Engineer: The target is a PpiC domain-containing protein from Pseudomonadota.

Target sequence: MAPGDHSLPIQSGSGFHIIRLNEVRGVEPVLEDQMRIRHILLRPNELMDAPAVRQRLTGLRDDILAGDEFAAVARSVSEDPVSAADGGDLGWTPRGVFVPEFEQVIDTLEIGQLSLPFETRYGWHIAELLETRTHDTTDEVRELQCVERVRASKMEEEQMLWLRRLRDEAFVEIRL

Starting minibinder: QRHLSLFQQFRRAIEAAKDAPGKLKDREDVERFKEDMRSKFYLMGGKQGREMEETLEALEEAVERRQ

Backbone model:
Amino acid sequence: MAPGDHSLPIQSGSGFHIIRLNEVRGVEPVLEDQMRIRHILLRPNELMDAPAVRQRLTGLRDDILAGDEFAAVARSVSEDPVSAADGGDLGWTPRGVFVPEFEQVIDTLEIGQLSLPFETRYGWHIAELLETRTHDTTDEVRELQCVERVRASKMEEEQMLWLRRLRDEAFVEIRL
Amino acid sequence: QRHLSLFQQFRRAIEAAKDAPGKLKDREDVERFKEDMRSKFYLMGGKQGREMEETLEALEEAVERRQ
């Protein structure tokens, strides 16, 4: 008989409680290596080719190493629409989720180190590794798994309803 | 924390677009939205990058069926 199969719902004065300690005690810690990165992106164009962009990034890097605030420079010049207004900050990110060209450079950095200019298919960058951490996400992962099961079921339902509504509109106007 | 990951930001953009009246009316709107998402979230790789592309393709297919 599986753990918890004999358990009847145990009622307490505060409501329904399901005793599932046997299931929870078997869960190993979920540890995740995370890093916090900021970057500046510049894209070559008709007026500024790749060598010129690289040289400009070298100058910006030198200015930052001499005391300019990275975040202010990023807000002023970065062409990355996602992070520019946030001073180039990409948030806490698990290792291995960036495209390879970016990840490979980040993997070479020490904390506080500002990279040399480097290229991805999206343009040229300088990046700084701000922090790293190994985060115990056991409770968050367990909670997310419960929420994600409910959300995935509801999201799948809502997606199917949304897609069905779009299809029904097309069927009325246009043969499917 | 205020600094959402790239994937969390992408998911929020999808939900916002679904909730905005007239945002995803036709094929042209969807193409513009897909390009916007790709230009913003270009650093996502691996399974998250593939999930983004699958989501964008599903959206395109749904709009094409409507036409």

Analyst: All structures and binding outcomes here are predictions, with no measured affinities behind them.

Engineer: What does K18M/L43I/R66E do to the starting binder?

Analyst: It is predicted to impair binding. The mutations remove a charge in helix 1, move a side-chain branch in a loop and reverse a charge in helix 3. Neither sequence is placed reliably on the target, so contacts cannot explain the difference. The start remains the baseline.

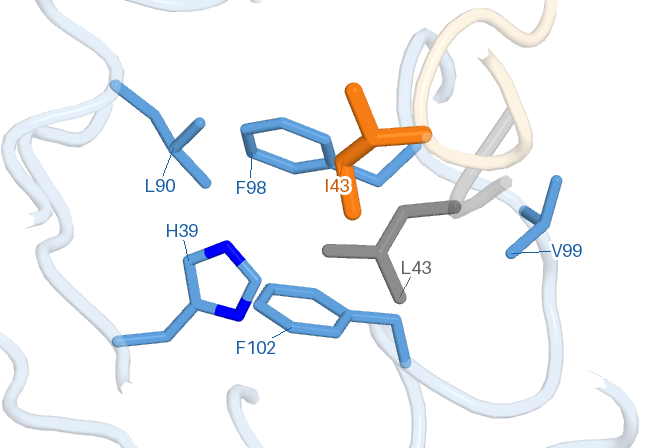
L43I near target His39, Leu90, Phe98, Val99 and Phe102, with the old side chain gray, the new one orange and the target's residues blue. Here and below, any dashes link polar atoms that lie close in one sampled model; a bond that most other predictions lack is treated as absent in the text.

Engineer: And K18Q/F41Y/R50E?

Analyst: This design is predicted to bind better and becomes the baseline. A credible pose appears, with binder loop residue Tyr41 resting against target Val82, and Gln18 in helix 1 grazing target Arg151. Glu50 in helix 3 has no lasting partner. The aromatic ring suits a nonpolar valine, but phenylalanine has one too, and no single mutation can take the credit.

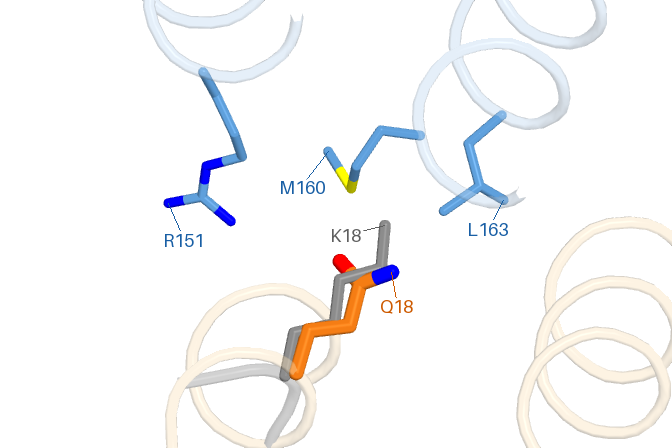
K18Q near target Arg151, Met160 and Leu163, with the binders superimposed.

Engineer: How does R11K/R65N compare?

Analyst: Predicted binding is essentially unchanged, so the baseline stays. Neither binder arginine, in helices 1 and 3, held the target consistently. In a shifted pose, Lys11 brushes target Glu148, and Asn65 brushes target Trp162 and Leu163. Binder Glu51 also approaches Glu148, and their like charges may cancel any benefit.

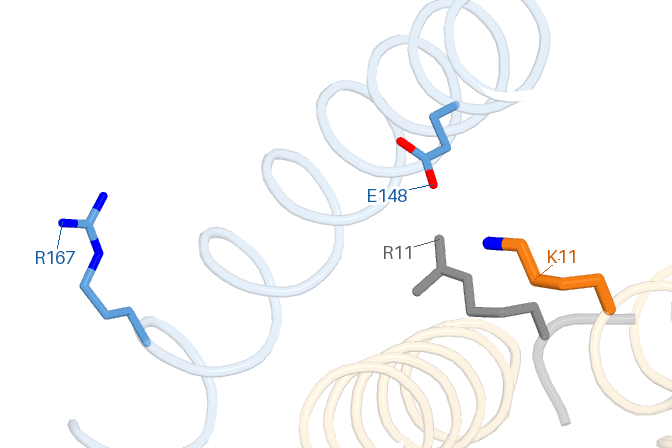
R11K near target Glu148 and Arg167.

Engineer: What about E15R/D19E/Q48N?

Analyst: It is predicted to bind far worse, and is set aside. Binder Glu15 in helix 1 lay against target Arg151, Gln48 in helix 3 lay against target Val97, and Asp19 had no regular partner. Now no dependable pose remains. Arginine facing arginine could repel, and the shorter asparagine may fall short of the valine, but these effects cannot be separated.

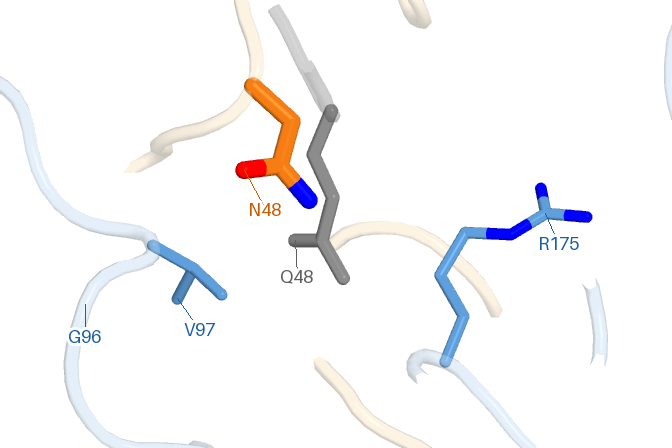
Q48N near target Gly96, Val97 and Arg175, with the binders superimposed.

Engineer: Does Q48L/E51M, both in helix 3, make a difference?

Analyst: The pair is predicted to improve binding, and both carry forward. Binder Leu48 keeps glutamine's contact with target Val97, while Met51 gives up glutamate's faint touch on target Arg175. As the pose shifts, binder His3 packs against and hydrogen-bonds to target Asp86, and Ser5 meets target Gly91, though Leu6 leaves target Phe98. The gain may come from this repositioning rather than either side chain's own contacts.

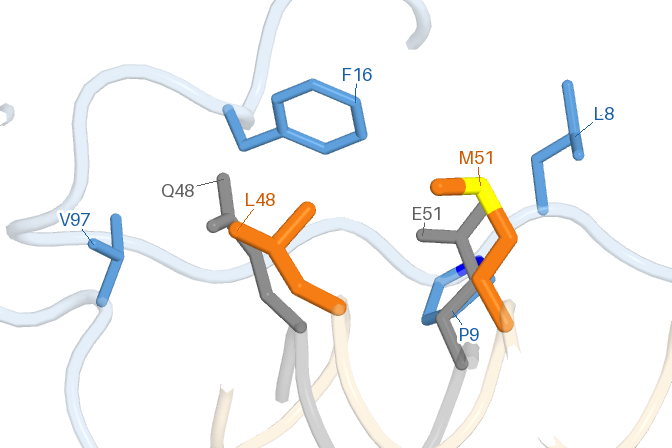
Q48L/E51M near target Leu8, Pro9, Phe16 and Val97, with the binders superimposed.

Engineer: Where does E15Q/E57Y/V63N land?

Analyst: It is about level in predicted binding, and the baseline holds. Binder Glu15 packed against target Arg151 and formed a salt bridge with it, whereas neutral Gln15 keeps neither interaction. Positions 57 and 63 in helix 3 have no stable target contact before or after, and the pose moves binder Ala62 off target Trp162. The salt bridge therefore looks dispensable here.

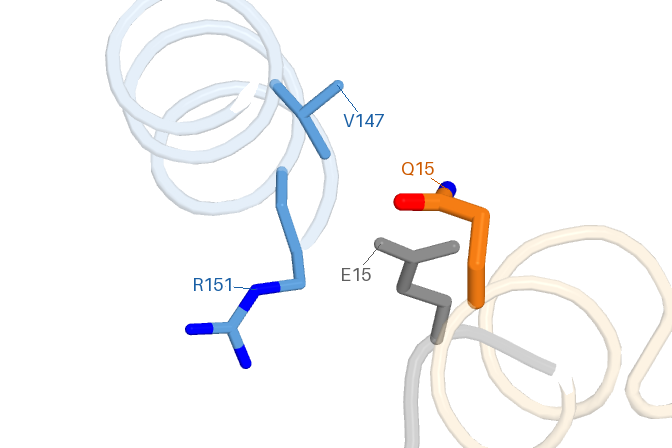
E15Q near target Val147 and Arg151.

Engineer: What happens with Q9I/A16Y/R65T?

Analyst: The design is predicted to bind much worse, so it is dropped. Binder Arg65 stretched across target Trp162, Leu163 and Leu166, a nonpolar patch that short threonine may cover poorly. In helix 1, Gln9 skimmed target Val82 and Ala16 had no steady partner. Isoleucine and tyrosine might disturb how that helix sits, but without a reliable pose the cause stays open.

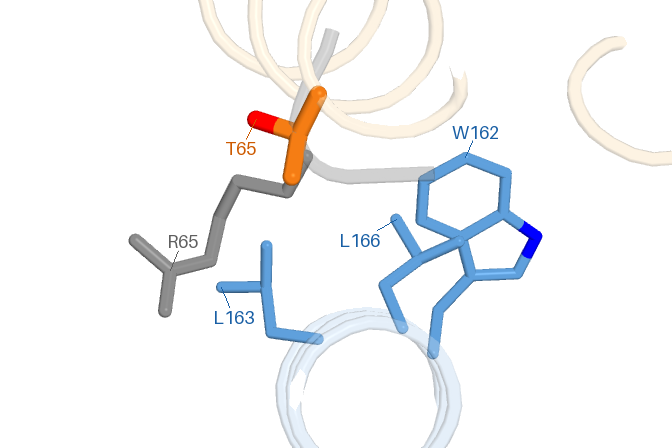
R65T near target Trp162, Leu163 and Leu166.

Engineer: And F7K/A16T/E54D?

Analyst: These are predicted to impair binding severely, leaving the baseline in place. Binder Phe7 in helix 1 sat against target Pro94, a favorable pairing of rings that charged lysine would imitate poorly. Ala16 and Glu54 made no consistent target contact, but threonine and aspartate are weaker helix formers. Either effect could explain why the pose becomes uncertain.

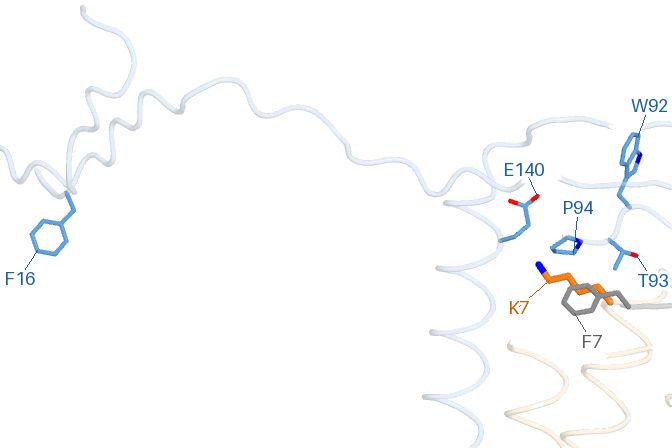
F7K near target Trp92, Thr93, Pro94 and Glu140.

Engineer: How does E15W/K47L fare?

Analyst: Predicted binding hardly moves, and neither mutation is kept. Binder position 15 trades its salt bridge with target Arg151 for tryptophan packing on target Cys146 and Val147. Position 47 in helix 3 stays unengaged. The shifted pose lets binder Arg11 lie against target Glu140 and pair with Glu143, while Ala62 leaves target Trp162. Gains and losses seem to balance.

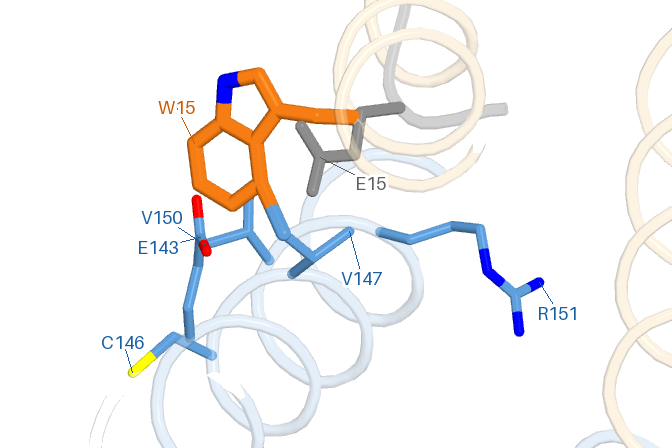
E15W near target Cys146, Val147 and Arg151.

Engineer: What does Y42H do alone?

Analyst: It is predicted to bind about equally well, so the baseline keeps tyrosine. This binder loop residue packed against target Asp80 and Tyr122 and hydrogen-bonded to Asp80. Histidine retains only the Tyr122 contact, and binder Glu15 slips off target Arg151 as the pose adjusts. A ring beside Tyr122 may matter more than the hydrogen bond.

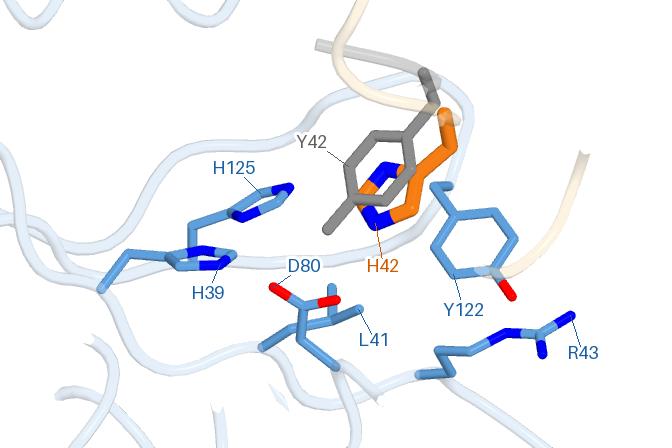
Y42H near target Leu41, Asp80 and Tyr122.

Engineer: And Q18K, which restores the starting residue?

Analyst: That mutation is predicted to improve binding, giving a new baseline. Binder Gln18 lay against target Arg151 and Met155; in the shifted pose, lysine lies against target Trp162. Binder His3 loses its hydrogen bond to target Asp86, and Ala62 leaves Trp162. Lysine's long chain plausibly suits the tryptophan ring. The result also suggests that K18Q was not what helped earlier, although the surrounding sequence differs.

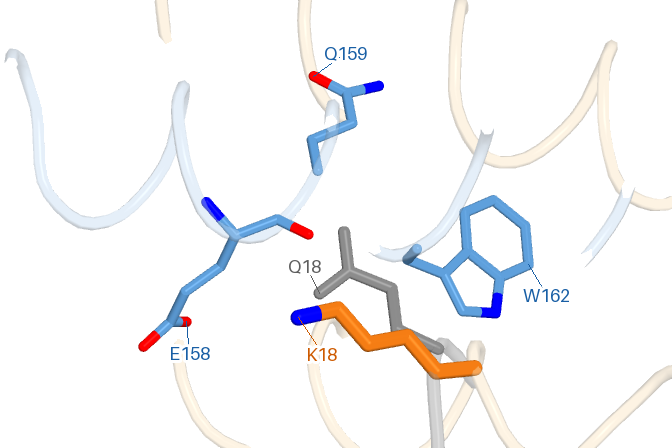
Q18K near target Glu158, Gln159 and Trp162, with the binders superimposed.

Engineer: What comes of L43F/T55M/R65F?

Analyst: Binding is predicted to be far worse, with no trustworthy pose, and the baseline stands. Binder loop residue Leu43 nestled against target Phe98 and Phe102, its backbone hydrogen-bonded to that of target Val99. A bulkier ring may not fit there. In helix 3, methionine cannot reproduce Thr55's hydrogen bond to target Gln159 and may alter its packing on Trp162, while Arg65 only grazed target Ala170. The blame cannot be assigned to one mutation.

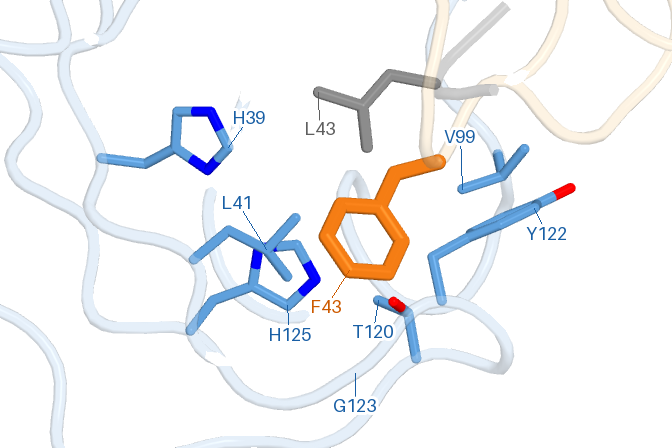
L43F near target His39, Leu41, Val99 and His125, with the binders superimposed.

Engineer: How about L6V/K18L/Y42K?

Analyst: It is predicted to impair binding greatly and is not adopted. Binder Leu6 in helix 1 packed on target Val82 and Leu90, with a backbone hydrogen bond to Leu90. Lys18 lay on target Trp162, and Tyr42 touched target Leu41, Asp80 and Tyr122, hydrogen-bonding to Asp80. No convincing pose survives. Valine has less reach than leucine, and Lys42 lacks the ring that histidine preserved, so several contacts may weaken together.

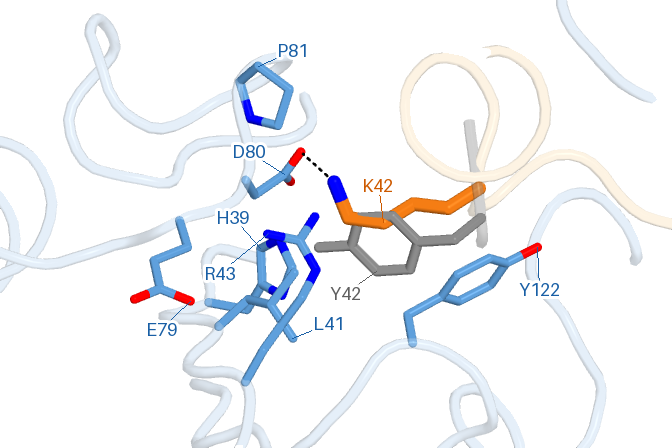
Y42K near target Leu41, Asp80 and Tyr122.

Engineer: What is the result for Q9R/M44F/L48E?

Analyst: This one is predicted to bind better, and all three mutations enter the baseline. Where binder Gln9 skimmed target Val82, arginine hydrogen-bonds to its backbone. In the binder's loop, Met44 touched target Phe98, and phenylalanine covers both Val97 and Phe98. Glu48 still packs on Val97, so that contact does not require leucine.

The pose shifts too, bringing binder Ser5 onto target Trp92, Phe7 onto Val97 and Glu15 onto Leu144, while binder Leu6 stops packing on target Leu90. Broader nonpolar coverage and the new hydrogen bond could both contribute.

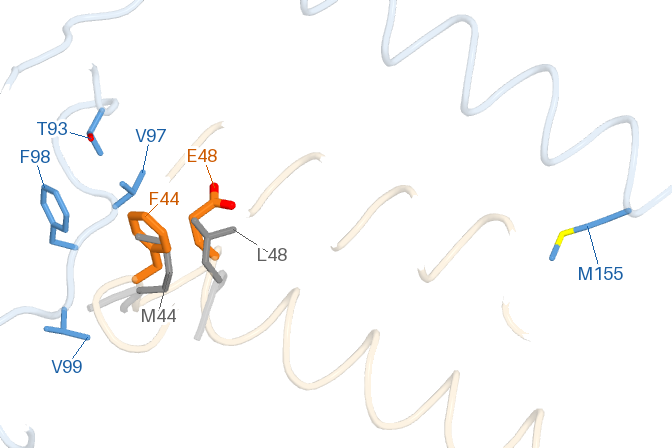
M44F/L48E near target Thr93, Val97, Phe98 and Val99.

Engineer: What does R9F do by itself?

Analyst: It is predicted to bind much worse, so the baseline retains arginine. Phenylalanine's side chain cannot donate binder Arg9's hydrogen bond to the backbone of target Val82, and the pose becomes unreliable. Since glutamine served earlier without that bond, the position may also simply prefer a flexible polar residue. That would fit the design containing Q9I as well.

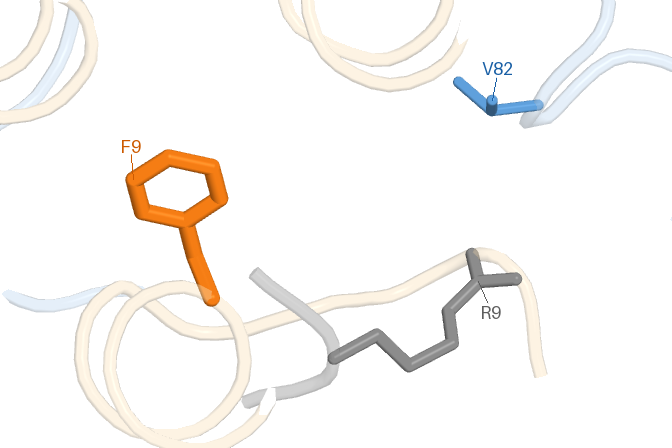
R9F near target Val82, with the binders superimposed.

Engineer: And K18F/D19N/E48Y?

Analyst: These are predicted to impair binding sharply, and none is kept. In this baseline, binder Lys18 lies against target Arg151 despite their like charges, and Asp19 forms a salt bridge with it. Phe18 packs on target Arg151 and Lys154, Asn19 trades the bridge for a hydrogen bond to Lys154, and Tyr48 adds target Leu144 to its Val97 contact.

The binder moves, its Arg11 pairing with target Glu143 and its Met51 meeting Glu148. However, binder Ser5 loses its packing and hydrogen bond with target Trp92, and Glu15 leaves target Leu144. The new contacts apparently cannot make up for those lost.

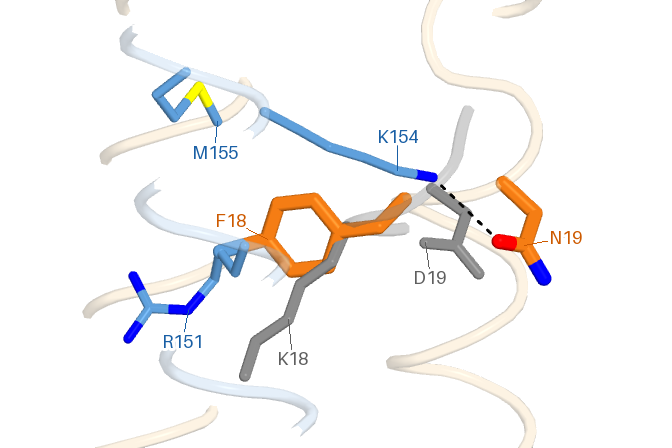
K18F/D19N near target Arg151, Lys154 and Met155, with the binders superimposed.

Engineer: How does R2V/Y42V/F44L turn out?

Analyst: The design is predicted to bind worse, and the baseline stays. Binder position 2, near the N-terminus, holds no target residue either way. In a different pose, Val42 packs on target Arg121 and Tyr122 but loses Asp80. Leu44 merely brushes target Val97 and Val99, where phenylalanine covered Val97 and Phe98. The smaller side chains probably fill this surface less well.

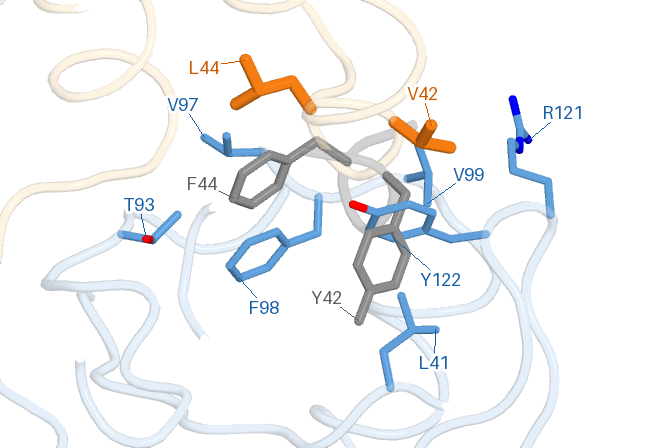
Y42V/F44L near target Val97, Phe98, Arg121 and Tyr122.

Engineer: Which design is best overall?

Analyst: The one carrying Q9R/F41Y/M44F/Q48E/R50E/E51M relative to the start. It is predicted to bind far better than the starting binder, with a confidently modelled interface.

Final sequence: QRHLSLFQRFRRAIEAAKDAPGKLKDREDVERFKEDMRSKYYLFGGKEGEMMEETLEALEEAVERRQ

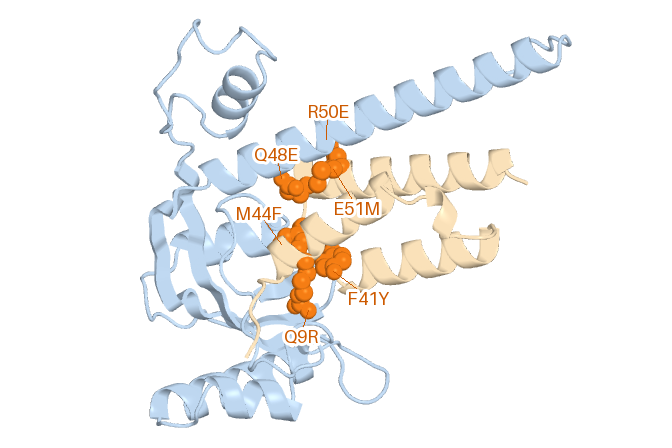
The final complex, with the target pale blue, the binder pale orange and side chains that differ from the start as orange spheres.

Engineer: What does this target want from a binder?

Analyst: The predictions favor a binder loop that combines nonpolar packing with backbone pairing. Leu43 sits against target Leu90, Phe98 and Phe102, and Phe44 covers target Val97 and Phe98, while the backbones of binder Leu43 and Gly45 bond to target Val99 and Val97. Binder position 42 suits a ring beside target Tyr122, either tyrosine or histidine.

At the binder's N-terminal end, they favor Ser5 against target Trp92, Leu6 on Val82 with a backbone bond to Leu90, Phe7 on Pro94 and Val97, and Arg9 reaching the backbone of Val82. Binder Glu15 and Asp19 complement target Arg151, although position 15 tolerated uncharged residues. Lysine is preferred to glutamine at binder position 18, and position 48 can meet target Val97 with glutamine, leucine or glutamate.

The clearest thing to avoid is phenylalanine at binder position 9. With less certainty, because the mutations came in groups, the predictions disfavor arginine at 15, lysine at 7, smaller residues at 6 and 44, replacing Ala16 or Leu43, and losing the ring at 42.